# Substitutions in an antibody Fv against a DUF2218 protein

The target was a bacterial DUF2218 domain-containing protein.

Target sequence: MPTSTAAVATDRGGRYIKQLCSHFSKKAESVYDESSGHTVFEFGEARMTATDTELRLEVSAADEPLLGRVEYVVADHLERFAARDGLTVEWRRDT

Starting Fv, with each chain numbered sequentially: VH: QVQLVQSGAEVKKPGSSVKVSCKASGYNFGDSSLHWVRQAPGQGLEWIGYIDLWADETEYNQKFKDKATITADESTNTAYMELSSLRSEDTAVYYCARFFRNRYYWGQGTLVTVSS VL: DIQMTQSPSTLSASVGDRVTITCSASSSVKYVHWYQQKPGKAPKLLIYTTSKLASGVPARFSGSGSGTEFTLTISSLQPDDFATYYCHQEGEEDSTFGQGTKVEVK

A model of the two together, with the target as the first chain:
């Protein structure tokens, strides 16, 4: 199953997990706690974990085109929510 | 290639309405957001609002909340902004813009002129 | 909402001049973006995230700043640089631009 990961430097990871999961729950099953989140889309899924210094994102999907869609949806929303912090998401796919 | 192509210039009378379109291509329109910004002659840029196509939700600058209505049609990859009760001070160029990687990518603009 | 105030509003300069434009935010922001706009054209991104040049932007443009004070600098003004410049901040529920700085030929 194709997967992709990103590590985003931030001390506000828990806040962003809440924003992402709350927003995605309008069309997807999405749950979170203080430092983790999980969203299941029709086209794939995303797992989010936060430490004091990092928000880690792991996304997966059935094929590479669908993986690209999950990457896009997650990154676009995070970057918009975190625009004031200037965050960008750089995905790394498994080789 | 990402493109935003807007409808053509409009000349309108005070009190009427106008609907500006913005057709998007080259990205997943339904998974993202699209913004509207205006610029009156000789003035700066004013953010009007956006539509989040994932959630089908809109947010507006308070100034424009009773003036603008933002909608979209995902089947044609087209966003719309309707302006109501037009006044001469609504004369401006109206831009649609995609927010991506902390910055806007702009359509070519649509001039709306409101005059008697 | 965060207000963005640019200084000066208009700047007269000659080719070869060093031009400095400032942007002041009403409260602290982490980053600003800078756009160049010529008459009849859409704004063009110059600098994003305070100091990073957009693709194809000449090295004579630079940005700096933090907190509430940000600067766009053109090290040696060229004929193509006579335009209006806007700073911009983006948040989830607001997006505000400075009022613009017109750089015009002296």
């Amino acid at each position: 199953m194709p997967t992709s990961t990103a590590a985003v430097a931030t001390d506000r990871g828990g806040r962003y997990i809440k924003q992402l999961c709350s927003h995605f729950s309008k069309k997807a099953e999405s749950v979170y706690d203080e430092s983790s989140g999980h969203t299941v889309f029709e086209f794939g899924e995303a797992r989010m974990t936060a430490t004091d210094t990092e928000l880690r994102l792991e996304v997966s999907a059935a094929d590479e085109p669908l993986l690209g869609r999950v990457e896009y949806v997650v990154a676009d929303h995070l970057e918009r929510f975190a625009a004031r912090d200037g965050l960008t998401v750089e995905w790394r796919r498994d080789t | 290639q990402v493109q935003l192509v807007q409808s053509g210039a409009e000349v309108k009378k005070p009190g009427s309405s106008v609907k500006v379109s913005c057709k998007a291509s080259g990205y997943n329109f339904g998974d993202s957001s699209l913004h509207w910004v205006r610029q009156a002659p000789g003035q700066g840029l004013e953010w009007i609002g956006y539509i989040d196509l994932w959630a089908d939700e809109t947010e507006y600058n308070q100034k424009f909340k009773d003036k603008a209505t933002i909608t979209a049609d995902e089947s044609t990859n087209t966003a719309y902004m309707e302006l109501s009760s037009l006044r001469s001070e609504d004369t401006a160029v109206y831009y649609c813009a995609r927010f991506f990687r902390n910055r806007y990518y702009w359509g070519q603009g649509t001039l709306v002129t409101v005059s008697s | 909402d965060i207000q963005m105030t640019q200084s000066p509003s208009t700047l007269s300069a000659s080719v070869g001049d060093r031009v400095t434009i400032t942007c002041s935010a009403s409260s602290s922001v982490k980053y600003v973006h800078w756009y160049q706009q010529k008459p009849g054209k859409a704004p063009k991104l110059l600098i994003y995230t305070t100091s990073k040049l957009a693709s194809g932007v000449p090295a004579r443009f630079s940005g700096s700043g933090s907190g509430t004070e940000f600067t766009l600098t053109i090290s040696s003004l060229q004929p193509d640089d006579f335009a209006t410049y806007y700073c911009h901040q983006e948040g989830e529920e607001d997006s505000t631009f400075g009022q613009g700085t017109k750089v015009e030929v002296k």

All structures and binding effects here were predicted by a model, and experiments might show something different.

## The heavy-chain loops around H23, Y72 and R80

The first mutant combined heavy-chain D52N and R98F. D52 had formed a salt bridge with target R80, hydrogen-bonded to H23 and H77, and rested against H23, while R98 had hydrogen-bonded to target Y72. Computed binding went down sharply from the baseline, the best design so far, and the model could not place the Fv reliably. Neutralizing D52 would remove its salt bridge, and phenylalanine cannot replace arginine's hydrogen bond, so either substitution could have been responsible.

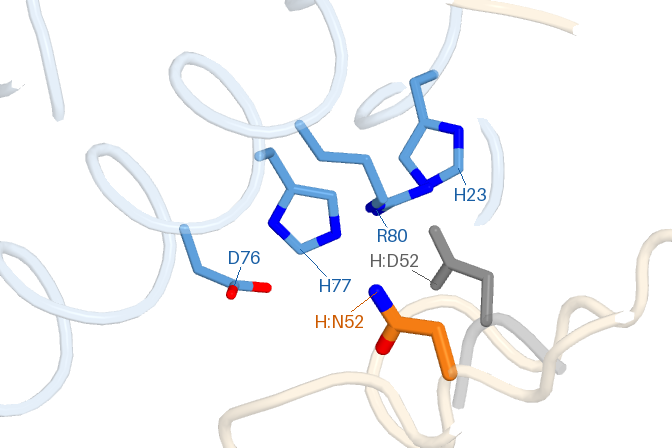
Heavy-chain D52N with target H23, D76, H77 and R80, showing the old side chain in gray, the new one in orange and target residues in blue. Only one of the repeated predictions is pictured each time, with dashes for its possible hydrogen bonds; the text counts only contacts that most of the models share.

Heavy-chain L53F enlarged a residue that only grazed target K27. Computed binding fell steeply, and no dependable complex emerged. So marginal a contact did not explain the loss, although the ring may have disturbed the shape of CDR-H2.

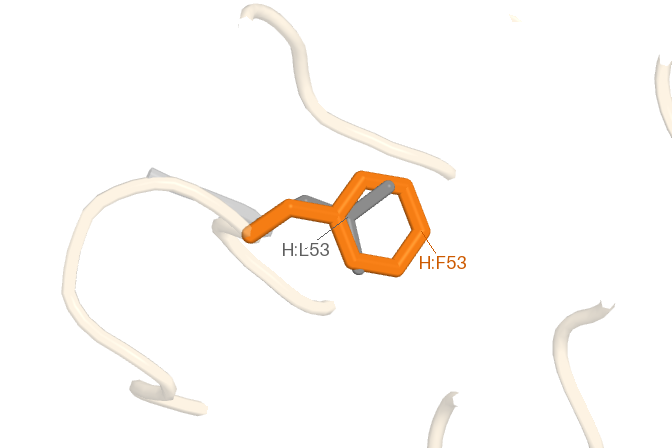
Heavy-chain L53F, with no target residue near enough to be drawn.

Next came heavy-chain Y50P with R98S. Y50 had lain against target R80, and R98 supplied the hydrogen bond to Y72. Computed binding went far down, leaving the binding geometry uncertain. Proline restricts the backbone and serine has little of arginine's reach, but their effects could not be separated.

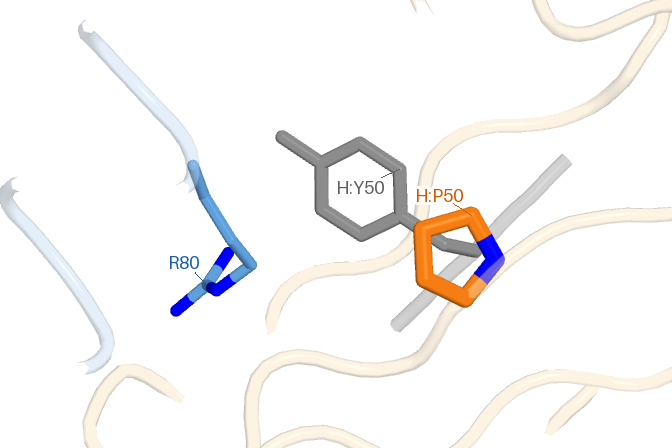
Heavy-chain Y50P with target R80.

Heavy-chain D31Y was paired with light-chain Y31D. The heavy-chain aspartate had formed a salt bridge with target R69 and touched Y72 and V73, and the light-chain tyrosine had covered target D85 and G86. Computed binding again dropped heavily, without a trustworthy pose. The pair plausibly mismatched charges at both sites, taking an acid away from R69 and putting one beside D85.

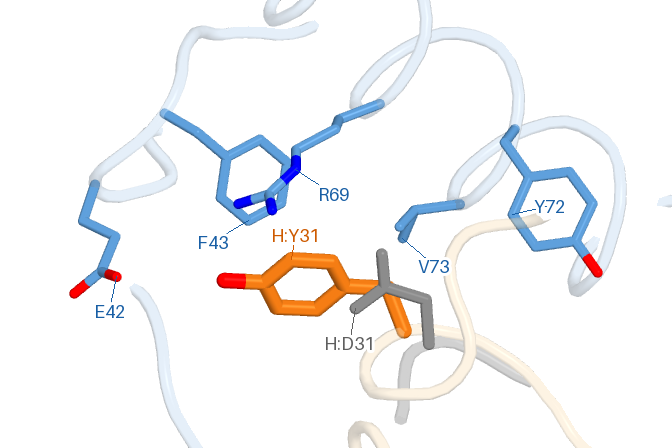
Heavy-chain D31Y with target E42, F43, R69, Y72 and V73.

## CDR-L1 and the heavy-chain contacts with K26 and Y72

Heavy-chain A55V and light-chain Y31F altered residues that had leaned on target K26 and on target D85 and G86, respectively. Computed binding went up, and this mutant became the baseline. V55 packed against H23, and F31 reached R84 as well as D85 and G86. Heavy-chain S32 and N102 gained hydrogen bonds to target Y72 and the G86 backbone, respectively, while heavy-chain F100 left Y72 and light-chain D94 lost its salt bridge with R84. Better nonpolar packing may have helped, though neither substitution was tested alone.

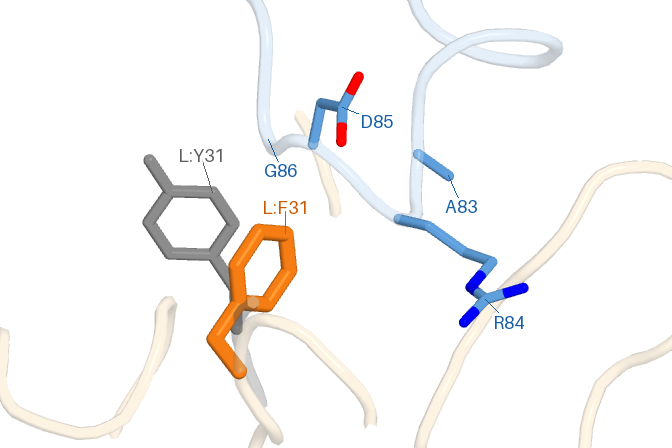
Light-chain Y31F with target A83, R84, D85 and G86.

Heavy-chain Y27R replaced a ring that made only glancing contact with target Y72. The result was a large fall in computed binding and no convincing placement of the Fv. An aromatic residue here often supports the fold of CDR-H1, so the cost may have arisen within the antibody.

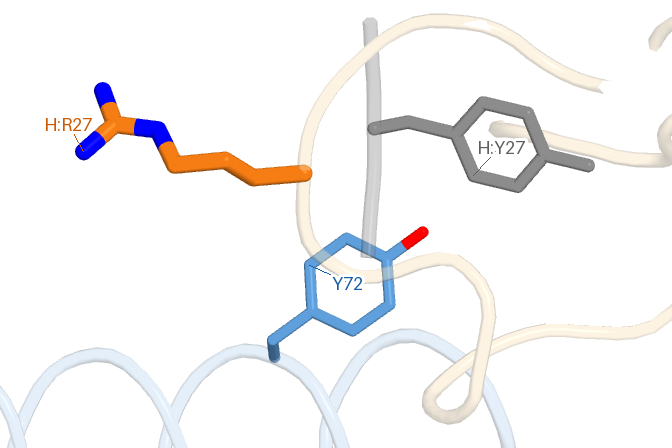
Heavy-chain Y27R laid onto the earlier design's pose, with target Y72.

Light-chain F31Q exchanged the ring lying on target R84, D85 and G86 for an amide. Computed binding rose, and Q31 was carried forward. The glutamine only brushed A83 and G86, and light-chain K30 lost a salt bridge with D85, so the contacts did not account for the gain.

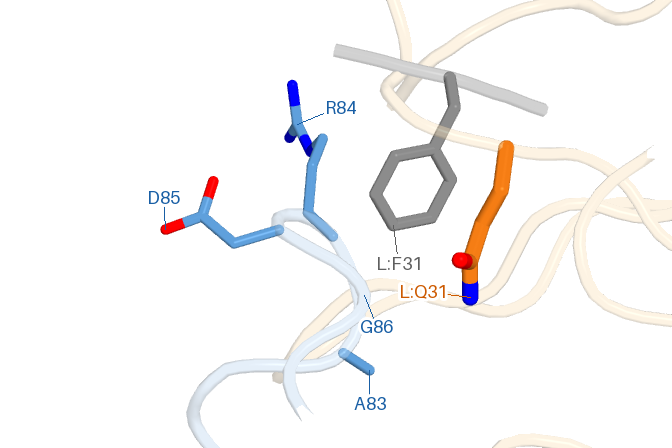
Light-chain F31Q with target A83, R84, D85 and G86.

Heavy-chain S32V changed the serine that hydrogen-bonded to target Y72. Computed binding went down a long way, and the model settled on no reliable pose. Valine has no hydroxyl and is branched close to the backbone, which suggested that this spot suited a small polar side chain.

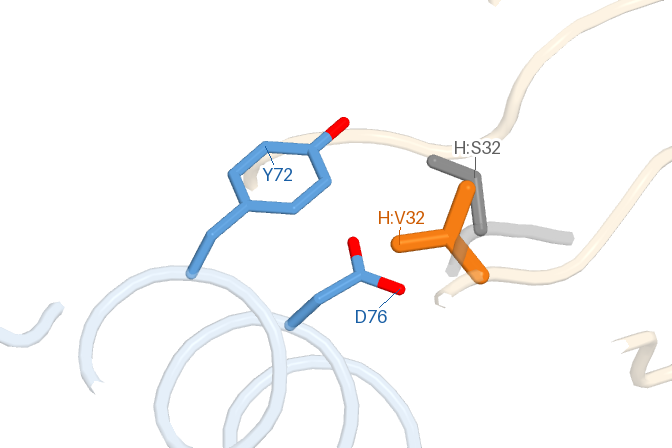
Heavy-chain S32V with target Y72 and D76.

In the same loop, heavy-chain N28P was combined with D31N. N28 had rested on target Y72, and D31 had packed against R69, Y72 and V73 while forming its salt bridge with R69. Computed binding fell sharply, with no credible complex to inspect. Both mutants that removed the charge of D31 had fared badly, consistent with a useful salt bridge, but each carried a second substitution, here a proline that could have distorted the loop.

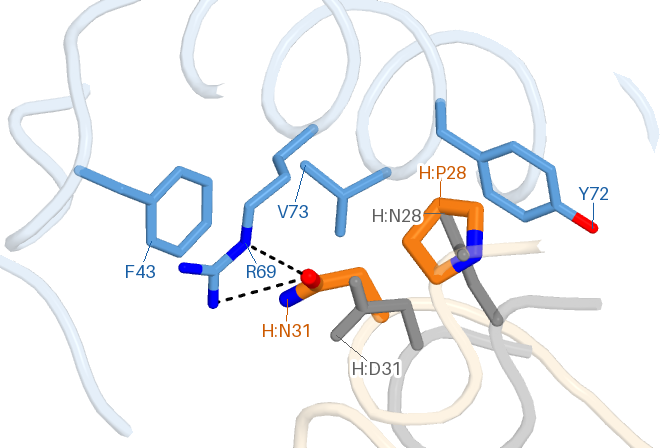
Heavy-chain D31N and N28P with target F43, R69, Y72 and V73.

## The aromatic pocket and the surface facing CDR-H3

Heavy-chain W54F and F100Y were made together. W54 had sat among target F24, K27, F41, F43 and V73, with a backbone hydrogen bond to K27, and F100 was by then back against target Y72. Computed binding went up, giving a new baseline. F54 kept the hydrogen bond and most of the packing, trading side-chain contact with K27 for H77, and Y100 stayed on Y72. Heavy-chain D52 and R101 gained packing with target H23 and E79, respectively. The smaller ring may have fitted this largely hydrophobic pocket better, although a contribution from Y100 could not be excluded.

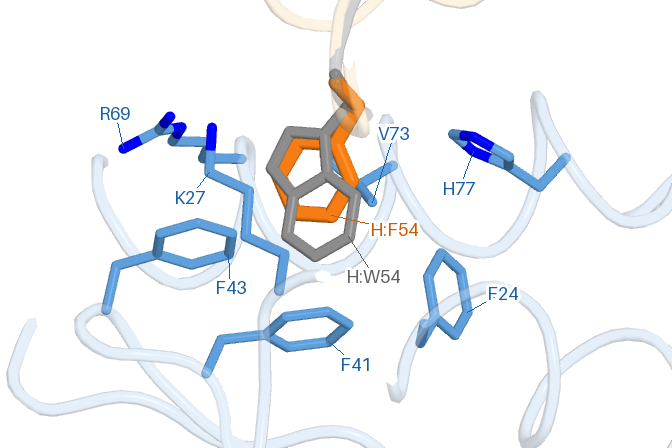
Heavy-chain W54F with target F24, K27, F41, F43, R69, V73 and H77.

The next mutant carried heavy-chain N102L and light-chain V29I. N102 had been only loosely near target E79, A83, G86, L87 and T88, and V29 had no lasting contact with the target. Computed binding rose again, and both substitutions were kept. L102 packed against A83, G86 and T88, while I29 remained out of steady contact. Light-chain Q31 gained a hydrogen bond to the target R84 backbone, and heavy-chain D52 and Y100 lost their packing on H23 and Y72, respectively. Leucine covering a patch of small residues was the likeliest explanation, though I29 might have acted indirectly through CDR-L1.

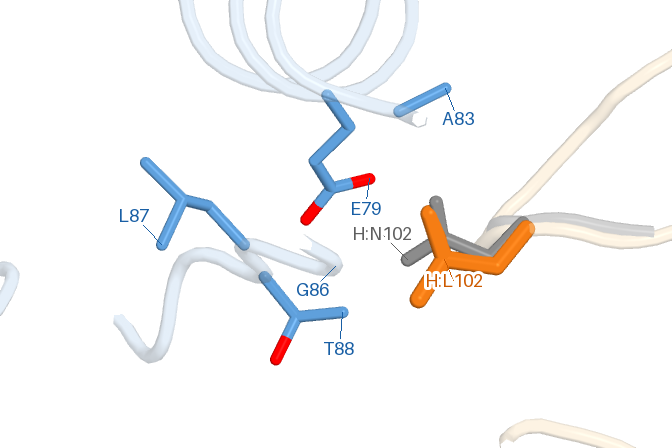
Heavy-chain N102L with target E79, A83, G86, L87 and T88.

Heavy-chain R101H came with light-chain G91R. R101 had formed salt bridges with target E79 and E90, whereas G91 had scarcely reached target R84. Computed binding went down markedly. H101 managed only a hydrogen bond to E79, and R91 pressed its positive charge close to R84. Among other shifts, light-chain E93 replaced D94 as the salt-bridge partner of R84, and heavy-chain S32 traded its hydrogen bond to Y72 for simple packing. Lost attraction and added repulsion could both have contributed.

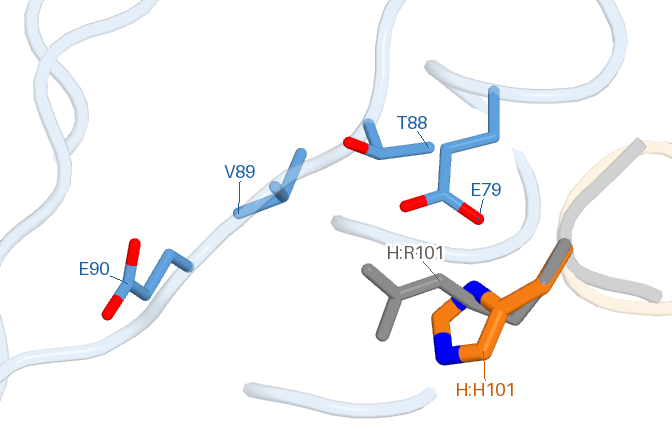
Heavy-chain R101H with target E79, T88, V89 and E90.

## The rim near D76 and R84

Heavy-chain Y100H was combined with light-chain Q31F. Y100 had lightly touched target Y72 and D76, and Q31 had hydrogen-bonded to the backbone of target A83 and R84. Computed binding stayed about level, and the baseline was retained. H100 hydrogen-bonded to D76, while F31 gave up the backbone bonds and lay on D85 and G86.

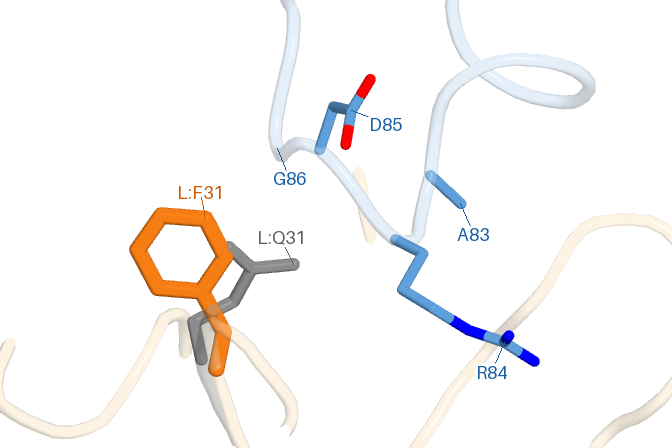
Light-chain Q31F with target A83, R84, D85 and G86.

Heavy-chain Y100H was then made alone, replacing the same tyrosine at the fringe of target Y72 and D76. Computed binding was essentially unchanged, so Y100 stayed. The hydrogen bond to D76 reappeared, perhaps repaying little more than the cost of displacing water. By comparison with the previous mutant, light-chain Q31F also seemed roughly neutral, so glutamine's earlier advantage apparently depended on the surrounding sequence.

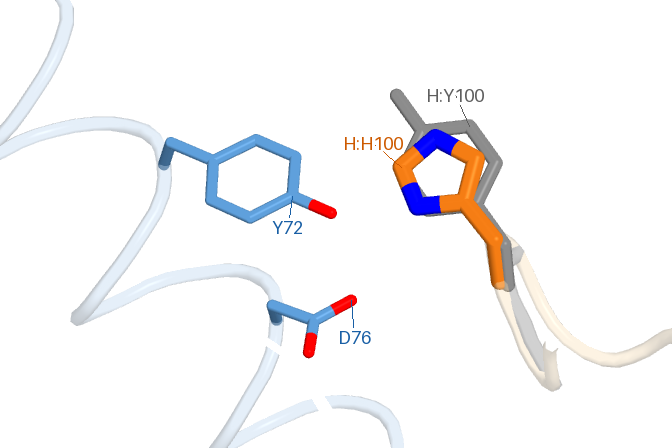
Heavy-chain Y100H with target Y72 and D76.

## Around R80 and its neighboring hydrophobic sites

Heavy-chain D52S and L102I followed. D52 had formed the salt bridge with target R80, hydrogen-bonded to H23 and H77, and packed on H77, while L102 had covered target A83, G86 and T88. Computed binding dropped far below the baseline. S52 kept only the bond to H23, and I102 lost A83. Around R80, heavy-chain S33 lost its packing and Y50 a hydrogen bond, while heavy-chain H35 and light-chain E90 and G91 made new contacts. This rearrangement suggested that D52 helped hold R80 in position, though the isoleucine may have shared the blame.

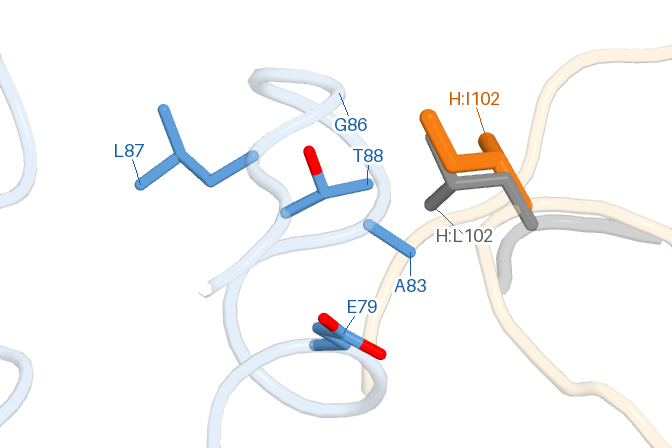
Heavy-chain L102I with target E79, A83, G86, L87 and T88.

Heavy-chain Y50I was paired with F54Y. Y50 had both packed against and hydrogen-bonded to target R80. F54 had filled the pocket of target F24, K27, F41, F43, V73 and H77, with its backbone bonded to K27. Computed binding went down. I50 kept the packing but not the hydrogen bond, although heavy-chain S33 gained one to R80. Y54 lost contact with H77, and heavy-chain L102 slipped off A83. Either removing the hydroxyl beside R80 or adding one in a nonpolar pocket could have been costly.

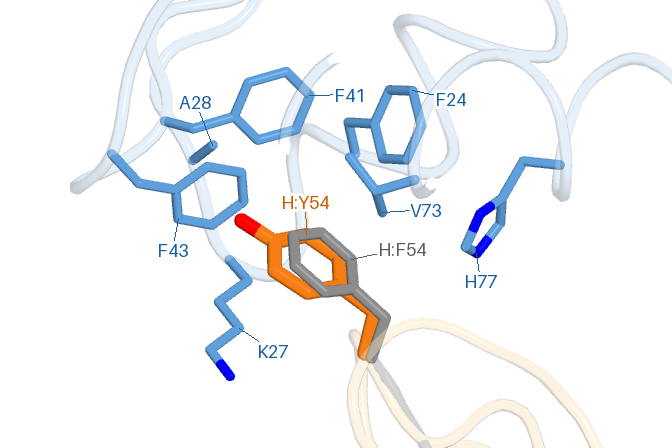
Heavy-chain F54Y with target F24, K27, A28, F41, F43, V73 and H77.

## What the target wants from a binder

The best design was the baseline established by heavy-chain N102L and light-chain V29I. It also carried heavy-chain W54F, A55V and F100Y and light-chain Y31Q. Its computed binding was far above that of the starting Fv, and its interface was predicted with confidence.

Final sequence: VH: QVQLVQSGAEVKKPGSSVKVSCKASGYNFGDSSLHWVRQAPGQGLEWIGYIDLFVDETEYNQKFKDKATITADESTNTAYMELSSLRSEDTAVYYCARFYRLRYYWGQGTLVTVSS VL: DIQMTQSPSTLSASVGDRVTITCSASSSIKQVHWYQQKPGKAPKLLIYTTSKLASGVPARFSGSGSGTEFTLTISSLQPDDFATYYCHQEGEEDSTFGQGTKVEVK

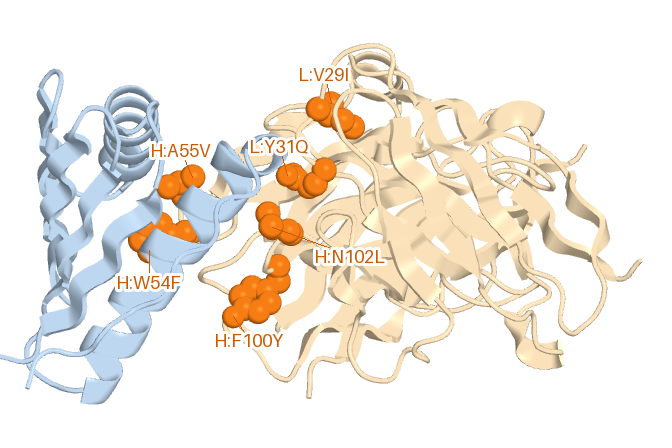
The whole final complex, with the target in pale blue, the binder in pale orange and side chains that differ from the start as orange spheres.

The predictions favored hydrophobic side chains at heavy-chain F54, in the pocket of target F24, F41, F43 and V73; at V55, against H23 and K26; and at L102, over A83, G86 and T88. Each arrived with another substitution, so their individual contributions remained inferences.

Around these, the predictions favored complementary charges: heavy-chain D52 against target R80, D31 against R69, and R101 against E79 and E90. Heavy-chain E57 and light-chain D94 also paired with target K26 and R84, respectively, but were never varied. The preferred hydrogen-bonding groups were heavy-chain S32 and R98 at target Y72, heavy-chain Y50 at R80, and light-chain Q31 at the A83 and R84 backbone. There was latitude at heavy-chain position 100, which accepted tyrosine or histidine, and at light-chain position 31, where phenylalanine eventually did about as well as glutamine.

The predictions disfavored mutants that removed salt bridges, placed like charges beside target R84 or D85, or introduced proline at heavy-chain position 28 or 50, though all of these were double mutants. The clearest warnings came from the single substitutions, heavy-chain S32V, Y27R and L53F, which argued for keeping the small hydroxyl beside target Y72 and for preserving Y27 and L53 despite their slight contact with the target.